A protein surface that combines exposed strand edges with greasy side chains poses two chemical problems at once. A binder has to replace the water on the backbone with hydrogen bonds of its own, and it has to cover the nonpolar patches with side chains that fit. Here that surface belongs to a PIG-L family deacetylase from Bacteroidota.

The target sequence: MEHEGSTGFHSMFDGRSVEVVDHVRNILRSSNEVEVLVGTDSHNHSRHTVYCTAIVLRFKKNGAQVIYRRERAPKVTDLWTRLWGEVERSLNVALLLRGTGEIPVRRIDMDLNSDARFGSHKLHAAAVGYIRSHGYEPHTKPDLLIATWAANLLCNGGVRMHEAPTPLSGTGAT

The starting design, a 63-residue minibinder: KMKLTLTRQNKDKGYILPVELLKMLQQLLKLQKFMSKKEFKKKVKKYQKIFKEKGFELEIEED

The two are predicted to dock like this:
Amino acid sequence: MEHEGSTGFHSMFDGRSVEVVDHVRNILRSSNEVEVLVGTDSHNHSRHTVYCTAIVLRFKKNGAQVIYRRERAPKVTDLWTRLWGEVERSLNVALLLRGTGEIPVRRIDMDLNSDARFGSHKLHAAAVGYIRSHGYEPHTKPDLLIATWAANLLCNGGVRMHEAPTPLSGTGAT
Amino acid sequence: KMKLTLTRQNKDKGYILPVELLKMLQQLLKLQKFMSKKEFKKKVKKYQKIFKEKGFELEIEED
């Protein structure tokens, strides 16, 4: 059965579309001790907001494989609404992986600060409680927010990712 | 504002990016706003050797 929430995912370096549930499941079956992390970042443009949700497969030797989805939305100018949109998108991806894929997501990374001096302090408590109530480990600053870092790179546009082309052997027509 | 290109050179390492490189990229992009172009280029060049040892080519786009 095809699920609408499972479309639009790509591998970070080659940009190819992946069937996210099958892809993650296959890696977990072929590798031991892989953690699945989810995080979302957003970036406002002149007329729209881009959300990028990253799924990080963290291997034992601290390597990461990243799968991501970019979504355009009508521009969200309210910071609280935009940050909550990130939390919801991360949770929805984690629920997809758990429900459709029977994939245990270890944690959800959120770029939120618990420090009462920041305006997001109240949002932090709400988000942590919300994520925890769904059975996921919430991570926020100052934790290592690996999935949020990956989402930021893919959302920001400041780094282009490439795979070096394989030299064409035996196909040179001239 | 300069952009970076990260190219995976060693396919034998597969699709795995060391988390330490991911952290370095994140920090480099965060600090870009607080540096001159000359300072940023110098910091990127300092990192290039580390990335190359891990199978990645880090480059600066001048646009």

All the structures and binding changes here are computed by a model, and none is measured.

The binder's first strand pairs with the target from G158 to A164. A loop then crosses target F13 and A64, and a helix lies against target W149 and L153. Substitutions are always in the binder, and each design is built on, and compared with, the best design so far.

Binder L4 touches target V159, while L22 meets target W149, A150 and L153. True or false: L4Y with L22F strengthens binding?

Prediction: false, binding gets much weaker. The model cannot place the binder reliably, so there are no contacts to interpret. Either ring could be too bulky.

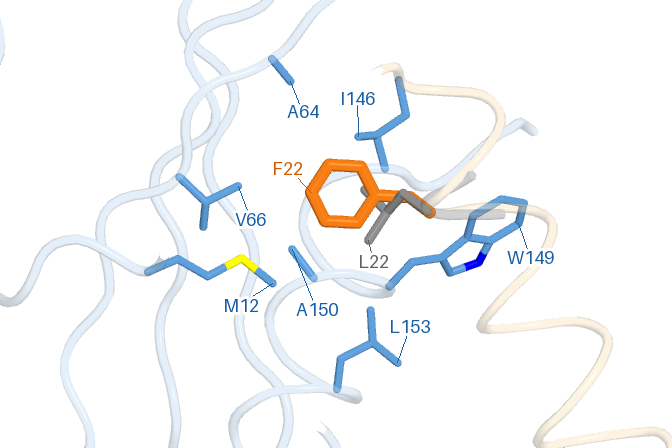
L22F near target W149, A150 and L153, with old side chains gray, new ones orange and target residues blue. These views use one predicted model apiece and draw its polar contacts as dashes; a bond that most other predictions lack is treated as absent in the text.

In the loop, Y15 touches target Q65, and L17 covers target M12 and F13. How does a design with Y15S and L17W bind?

Prediction: far more weakly. S15 only grazes the target. W17 adds target A64, but binder L6 loses target M161 and L22 loses W149, suggesting that the large ring displaces its neighbors.

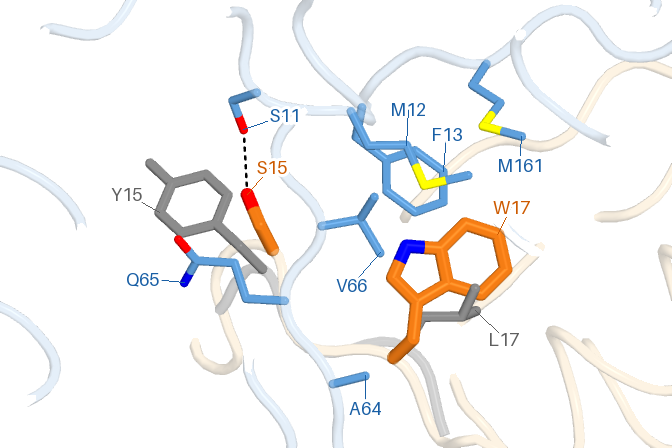
Y15S and L17W with target M12, F13, A64 and Q65.

T5 rests on target H162, while R8 lies against target F13 and forms a salt bridge with E163. Do T5H and R8W make a better binder?

Prediction: no, a comparable one. H5 hydrogen-bonds to target H162, and W8 keeps the strand pairing and the F13 contact. New interactions may offset the lost salt bridge and some lost packing nearby.

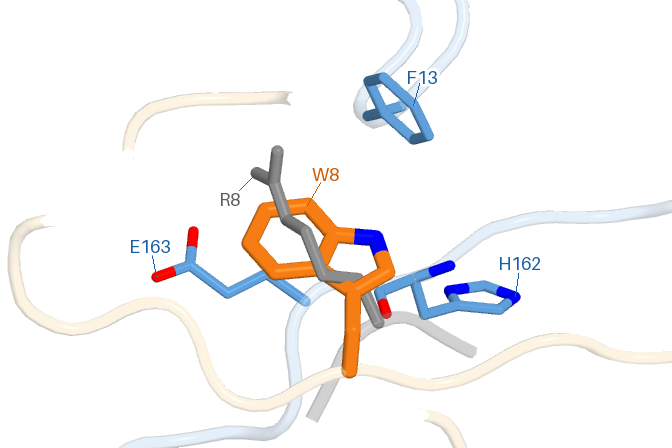
R8W beside target F13, H162 and E163.

L4 and R8 sit at opposite ends of the paired strand, by target V159 and E163. Is L4N with R8M a gain, a loss or neutral?

Prediction: a large loss. The binder shifts, N4 lets go and M8 merely brushes target F13. Even binder L6 loses its backbone hydrogen bonds, so the strand seems to come unzipped.

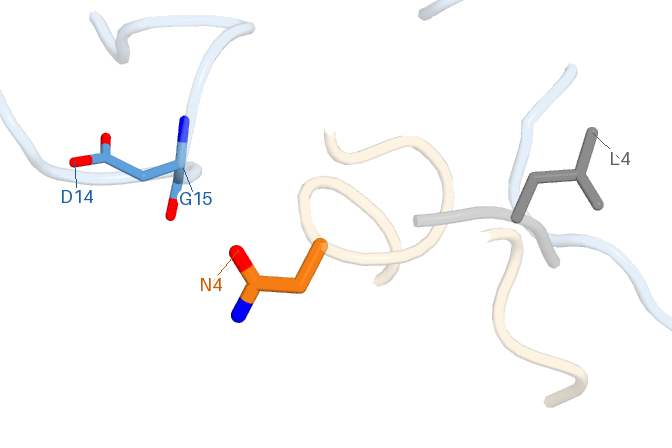
L4N near target D14 and G15, with the old binder overlaid on the new pose.

K11 forms a salt bridge with target E163, and L22 sits against the target helix. True or false: K11I with L22A tightens binding?

Prediction: false, it weakens sharply. No dependable pose emerges. Removing a charge pair and shrinking a hydrophobic side chain could each contribute.

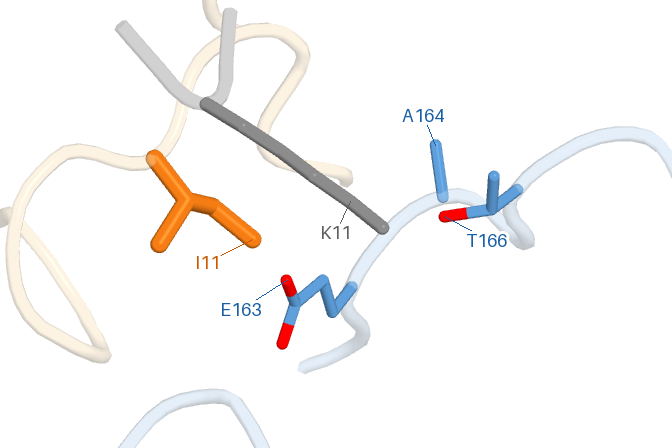
K11I overlaid on the earlier pose, near target E163, A164 and T166.

L4 contacts target V159, and K23 lies along target W149. How does a design carrying L4M and K23L compare?

Prediction: it binds more weakly. M4 preserves leucine's contacts and L23 adds target L144, while binder L22 loses W149. The contacts offer little explanation for the decline.

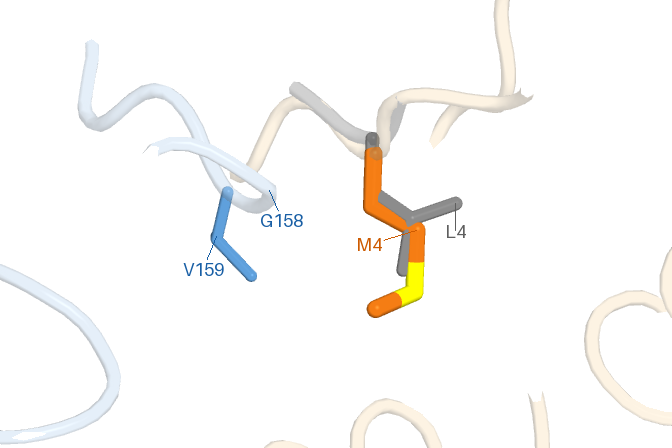
L4M beside target G158 and V159.

R8 and L17 both touch target F13, with R8 also reaching E163. Is the design with R8N and L17W the better binder?

Prediction: no, it is worse. N8 hydrogen-bonds to the backbone of target F13 but gives up the salt bridge. W17 trades F13 for target M161, and binder L22 again loses W149, hinting that tryptophan crowds this spot.

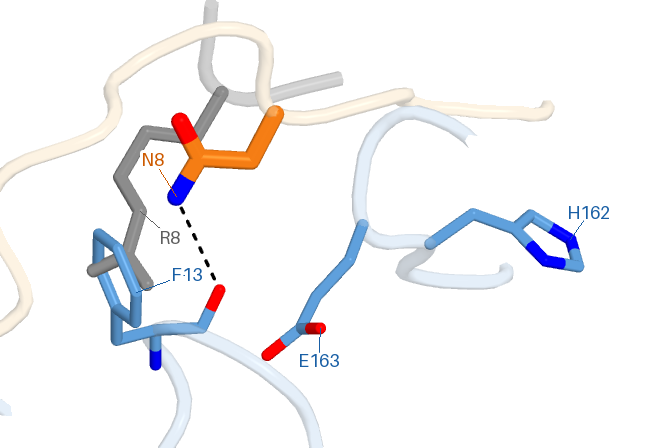
R8N with target F13, H162 and E163.

L4 lies on target V159, and V19 nestles against target N62 and I146. Gain, loss or neutral for L4K with V19L?

Prediction: a heavy loss. L19 keeps valine's contacts, but K4 detaches, the binder moves and L6 loses much of its hold. A charged side chain probably suits the nonpolar V159 poorly.

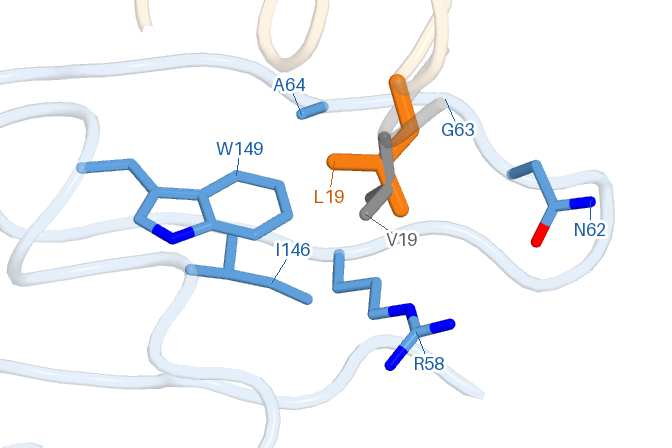
V19L among target N62, I146 and W149.

L17 covers target M12 and F13, and Q26 leans on target W149. True or false: L17I with Q26V strengthens binding?

Prediction: true, binding improves. I17 touches target F13 and A64 and keeps its backbone bond, while V26 spans target W149 and L153, although binder L22 loses its packing. Compact, branched hydrophobes plausibly fit these patches better, though their shares of the gain cannot be separated. Both substitutions carry forward.

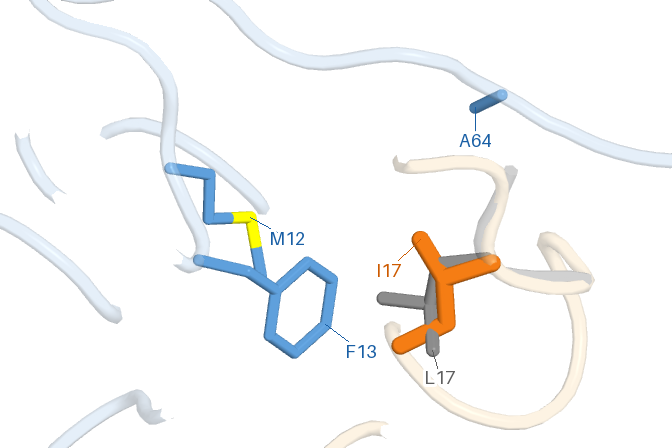
L17I beside target M12, F13 and A64.

In this new background, R8 still pairs with target E163, and V19 rests on target I146. What do R8K and V19S do to binding?

Prediction: they weaken it greatly. K8 keeps its backbone bonds but not the salt bridge, and S19 hardly reaches the target. Serine may be too small and polar to cover I146.

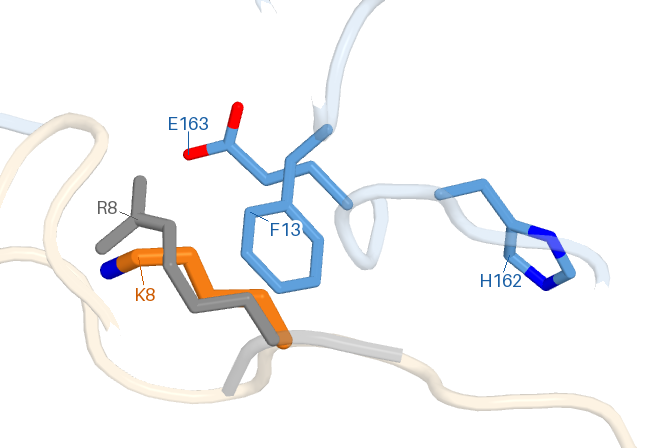
R8K near target F13, H162 and E163.

L4 bonds to the backbone of target G158 and R160, and T5 touches target H162. Do L4P and T5F make a better binder?

Prediction: no, a far worse one. F5 stays on H162, but P4 loses the backbone bonds. Proline has no amide hydrogen to donate, making it the likelier cause.

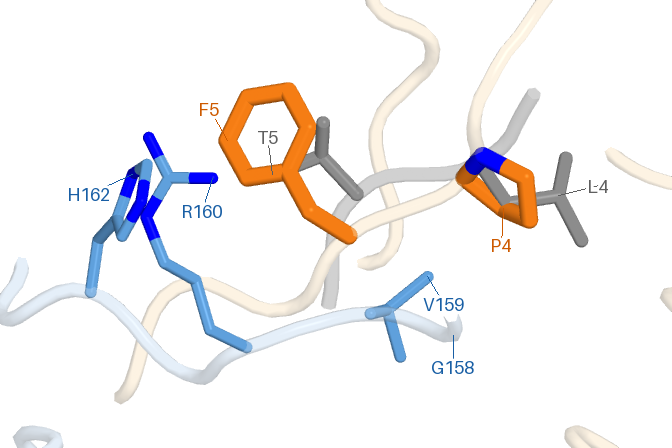
L4P and T5F along target G158, V159, R160 and H162.

L4 packs against target V159, and R8 against target F13 and E163. Gain, loss or neutral for L4F with R8K?

Prediction: neutral. Both keep their backbone bonds, although the V159 contact and the E163 salt bridge disappear. Strand pairing appears to matter more than either. Since lysine is tolerated here, V19S becomes the main suspect in the earlier R8K design.

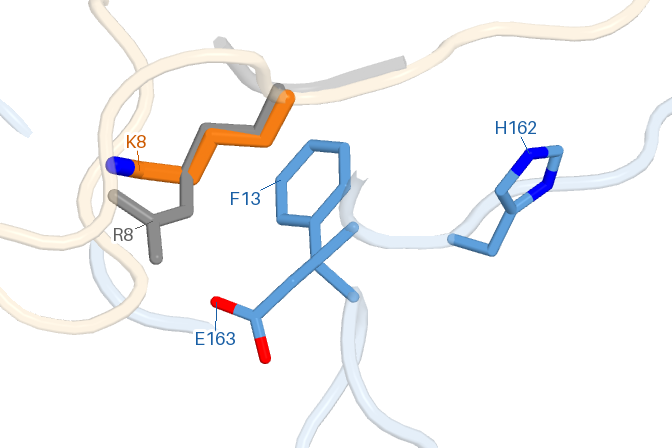
R8K alongside target F13, H162 and E163.

V19 sits on target I146, and E61 forms a salt bridge with target R160. True or false: V19F with E61H improves binding?

Prediction: false, binding falls steeply. F19 reaches additional target residues, including R58 and A64, while H61 makes no lasting contact. The lost charge pair or a crowded ring could be responsible, and wider contact evidently need not mean better fit.

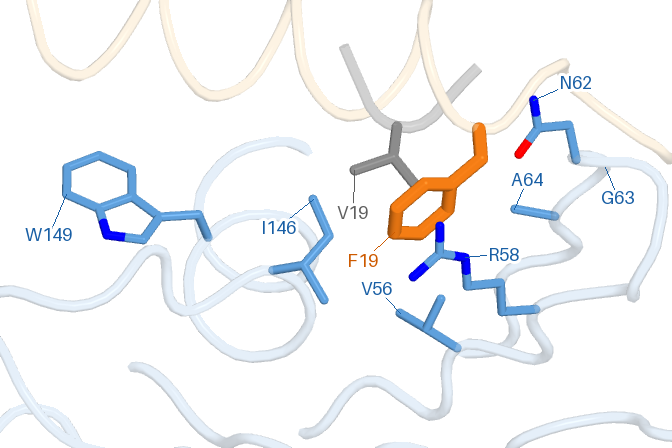
V19F among target R58, N62, A64 and I146.

K11 now only skims target T166, while F56 touches target F13. How does a design with K11H and F56N fare?

Prediction: it binds more weakly. Neither new residue holds on to the target. With K11 already marginal, the lost aromatic packing is the more plausible reason.

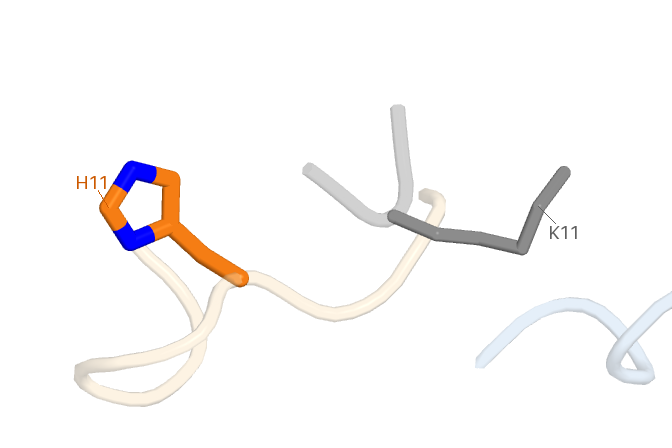
K11H, with the old binder overlaid on the new pose and no target residue close enough to draw.

I17 and F56 both contact target F13. Do I17V and F56W make a better binder?

Prediction: no, a worse one. Both retain their contacts, but binder L6 and R8 lose F13, and L4 loses target V159. Resizing the side chains around F13 may disturb the adjoining strand.

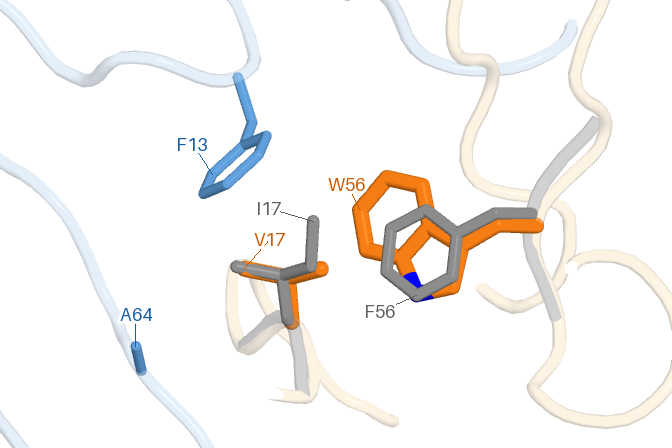
I17V and F56W with target F13 and A64.

L4 and E61 meet neighboring target residues, V159 and R160. Gain, loss or neutral for L4K with E61R?

Prediction: a large loss. Neither new side chain engages, and the binder shifts and loses strand pairing, as it did with L4K before. Arginine facing target R160 could add repulsion.

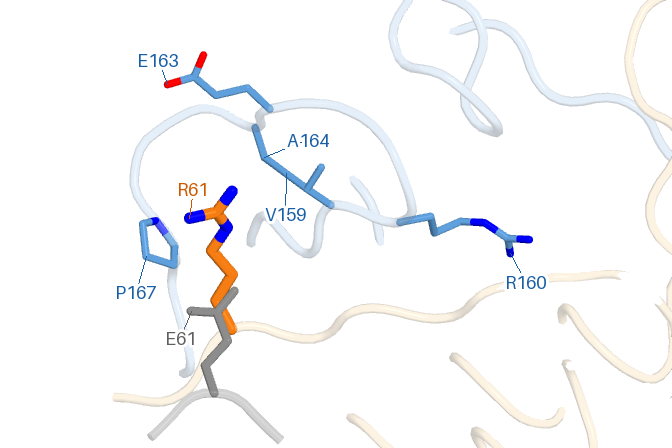
E61R near target V159, R160 and E163.

Y15 now contacts target F13, D14 and E163, while L22 only grazes target I146, L153 and their surroundings. True or false: Y15G with L22M strengthens binding?

Prediction: true, binding improves. M22 settles on target A150 and L153. G15 makes little contact, but binder G14 gains a backbone hydrogen bond to target Q65. Flexible methionine may fill the gap while glycine lets the loop adjust, and both carry forward.

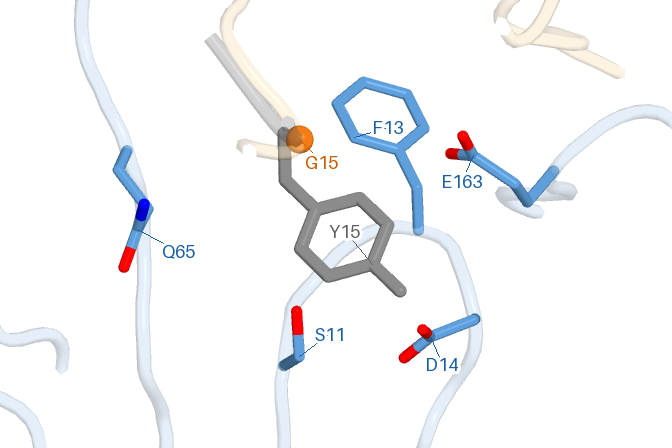
Y15G near target F13, D14, Q65 and E163.

T5 touches target H162, and K23 touches target W149. How does binding respond to T5V with K23R?

Prediction: it stays about the same. V5 contacts target R160 instead, and R23 remains on W149. Both largely preserve size and shape, which may explain the tolerance.

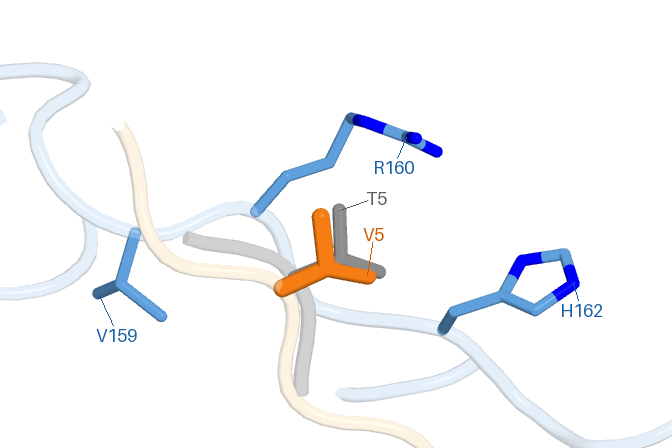
T5V beside target V159, R160 and H162.

K23 lies on target W149, while D63 has no stable target contact. Do K23R and D63V make a better binder?

Prediction: no, a comparable one. V63 stays clear of the target, and R23 keeps W149, presumably because either long side chain can lie along the ring.

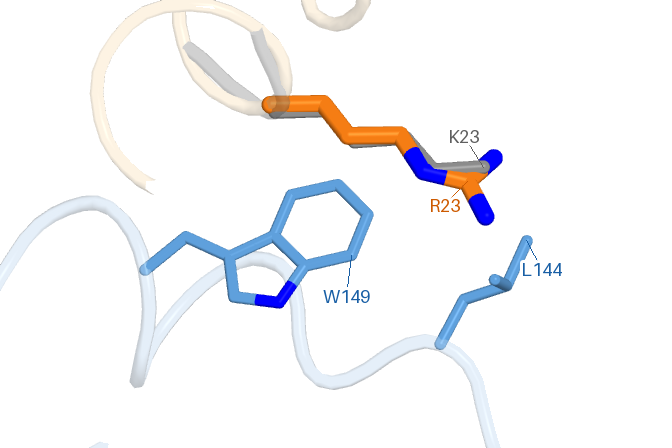
K23R with target L144 and W149.

The best design overall carries Y15G, L17I, L22M and Q26V. It has a confidently modelled interface and is predicted to bind better than the start.

Its sequence: KMKLTLTRQNKDKGGIIPVELMKMLVQLLKLQKFMSKKEFKKKVKKYQKIFKEKGFELEIEED

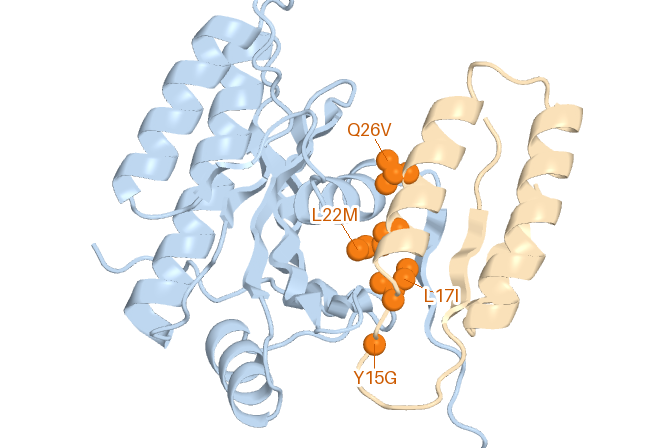
The final complex, with the target pale blue, the binder pale orange and side chains that differ from the start as orange spheres.

For this target, the predictions favor an intact binder strand, with positions 4, 6 and 8 hydrogen-bonded to the target backbone from G158 to A164. Leucine suits position 4 and phenylalanine is tolerated, whereas designs with lysine, asparagine or proline there lose the pairing. Position 8 can do without its salt bridge, and positions 5 and 23 accept conservative changes.

Around target F13, the predictions favor L6, I17 and F56, with glycine at loop position 15. The binder helix does best with medium-sized hydrophobes: V19 on target I146, M22 on A150 and L153, and V26 on W149 and L153. Keeping E61 opposite target R160 looks prudent. Tryptophan at 17, phenylalanine or alanine at 22, and replacements at 19 or 56 appear only in designs predicted to bind more weakly. They are best avoided, although each came paired with another substitution.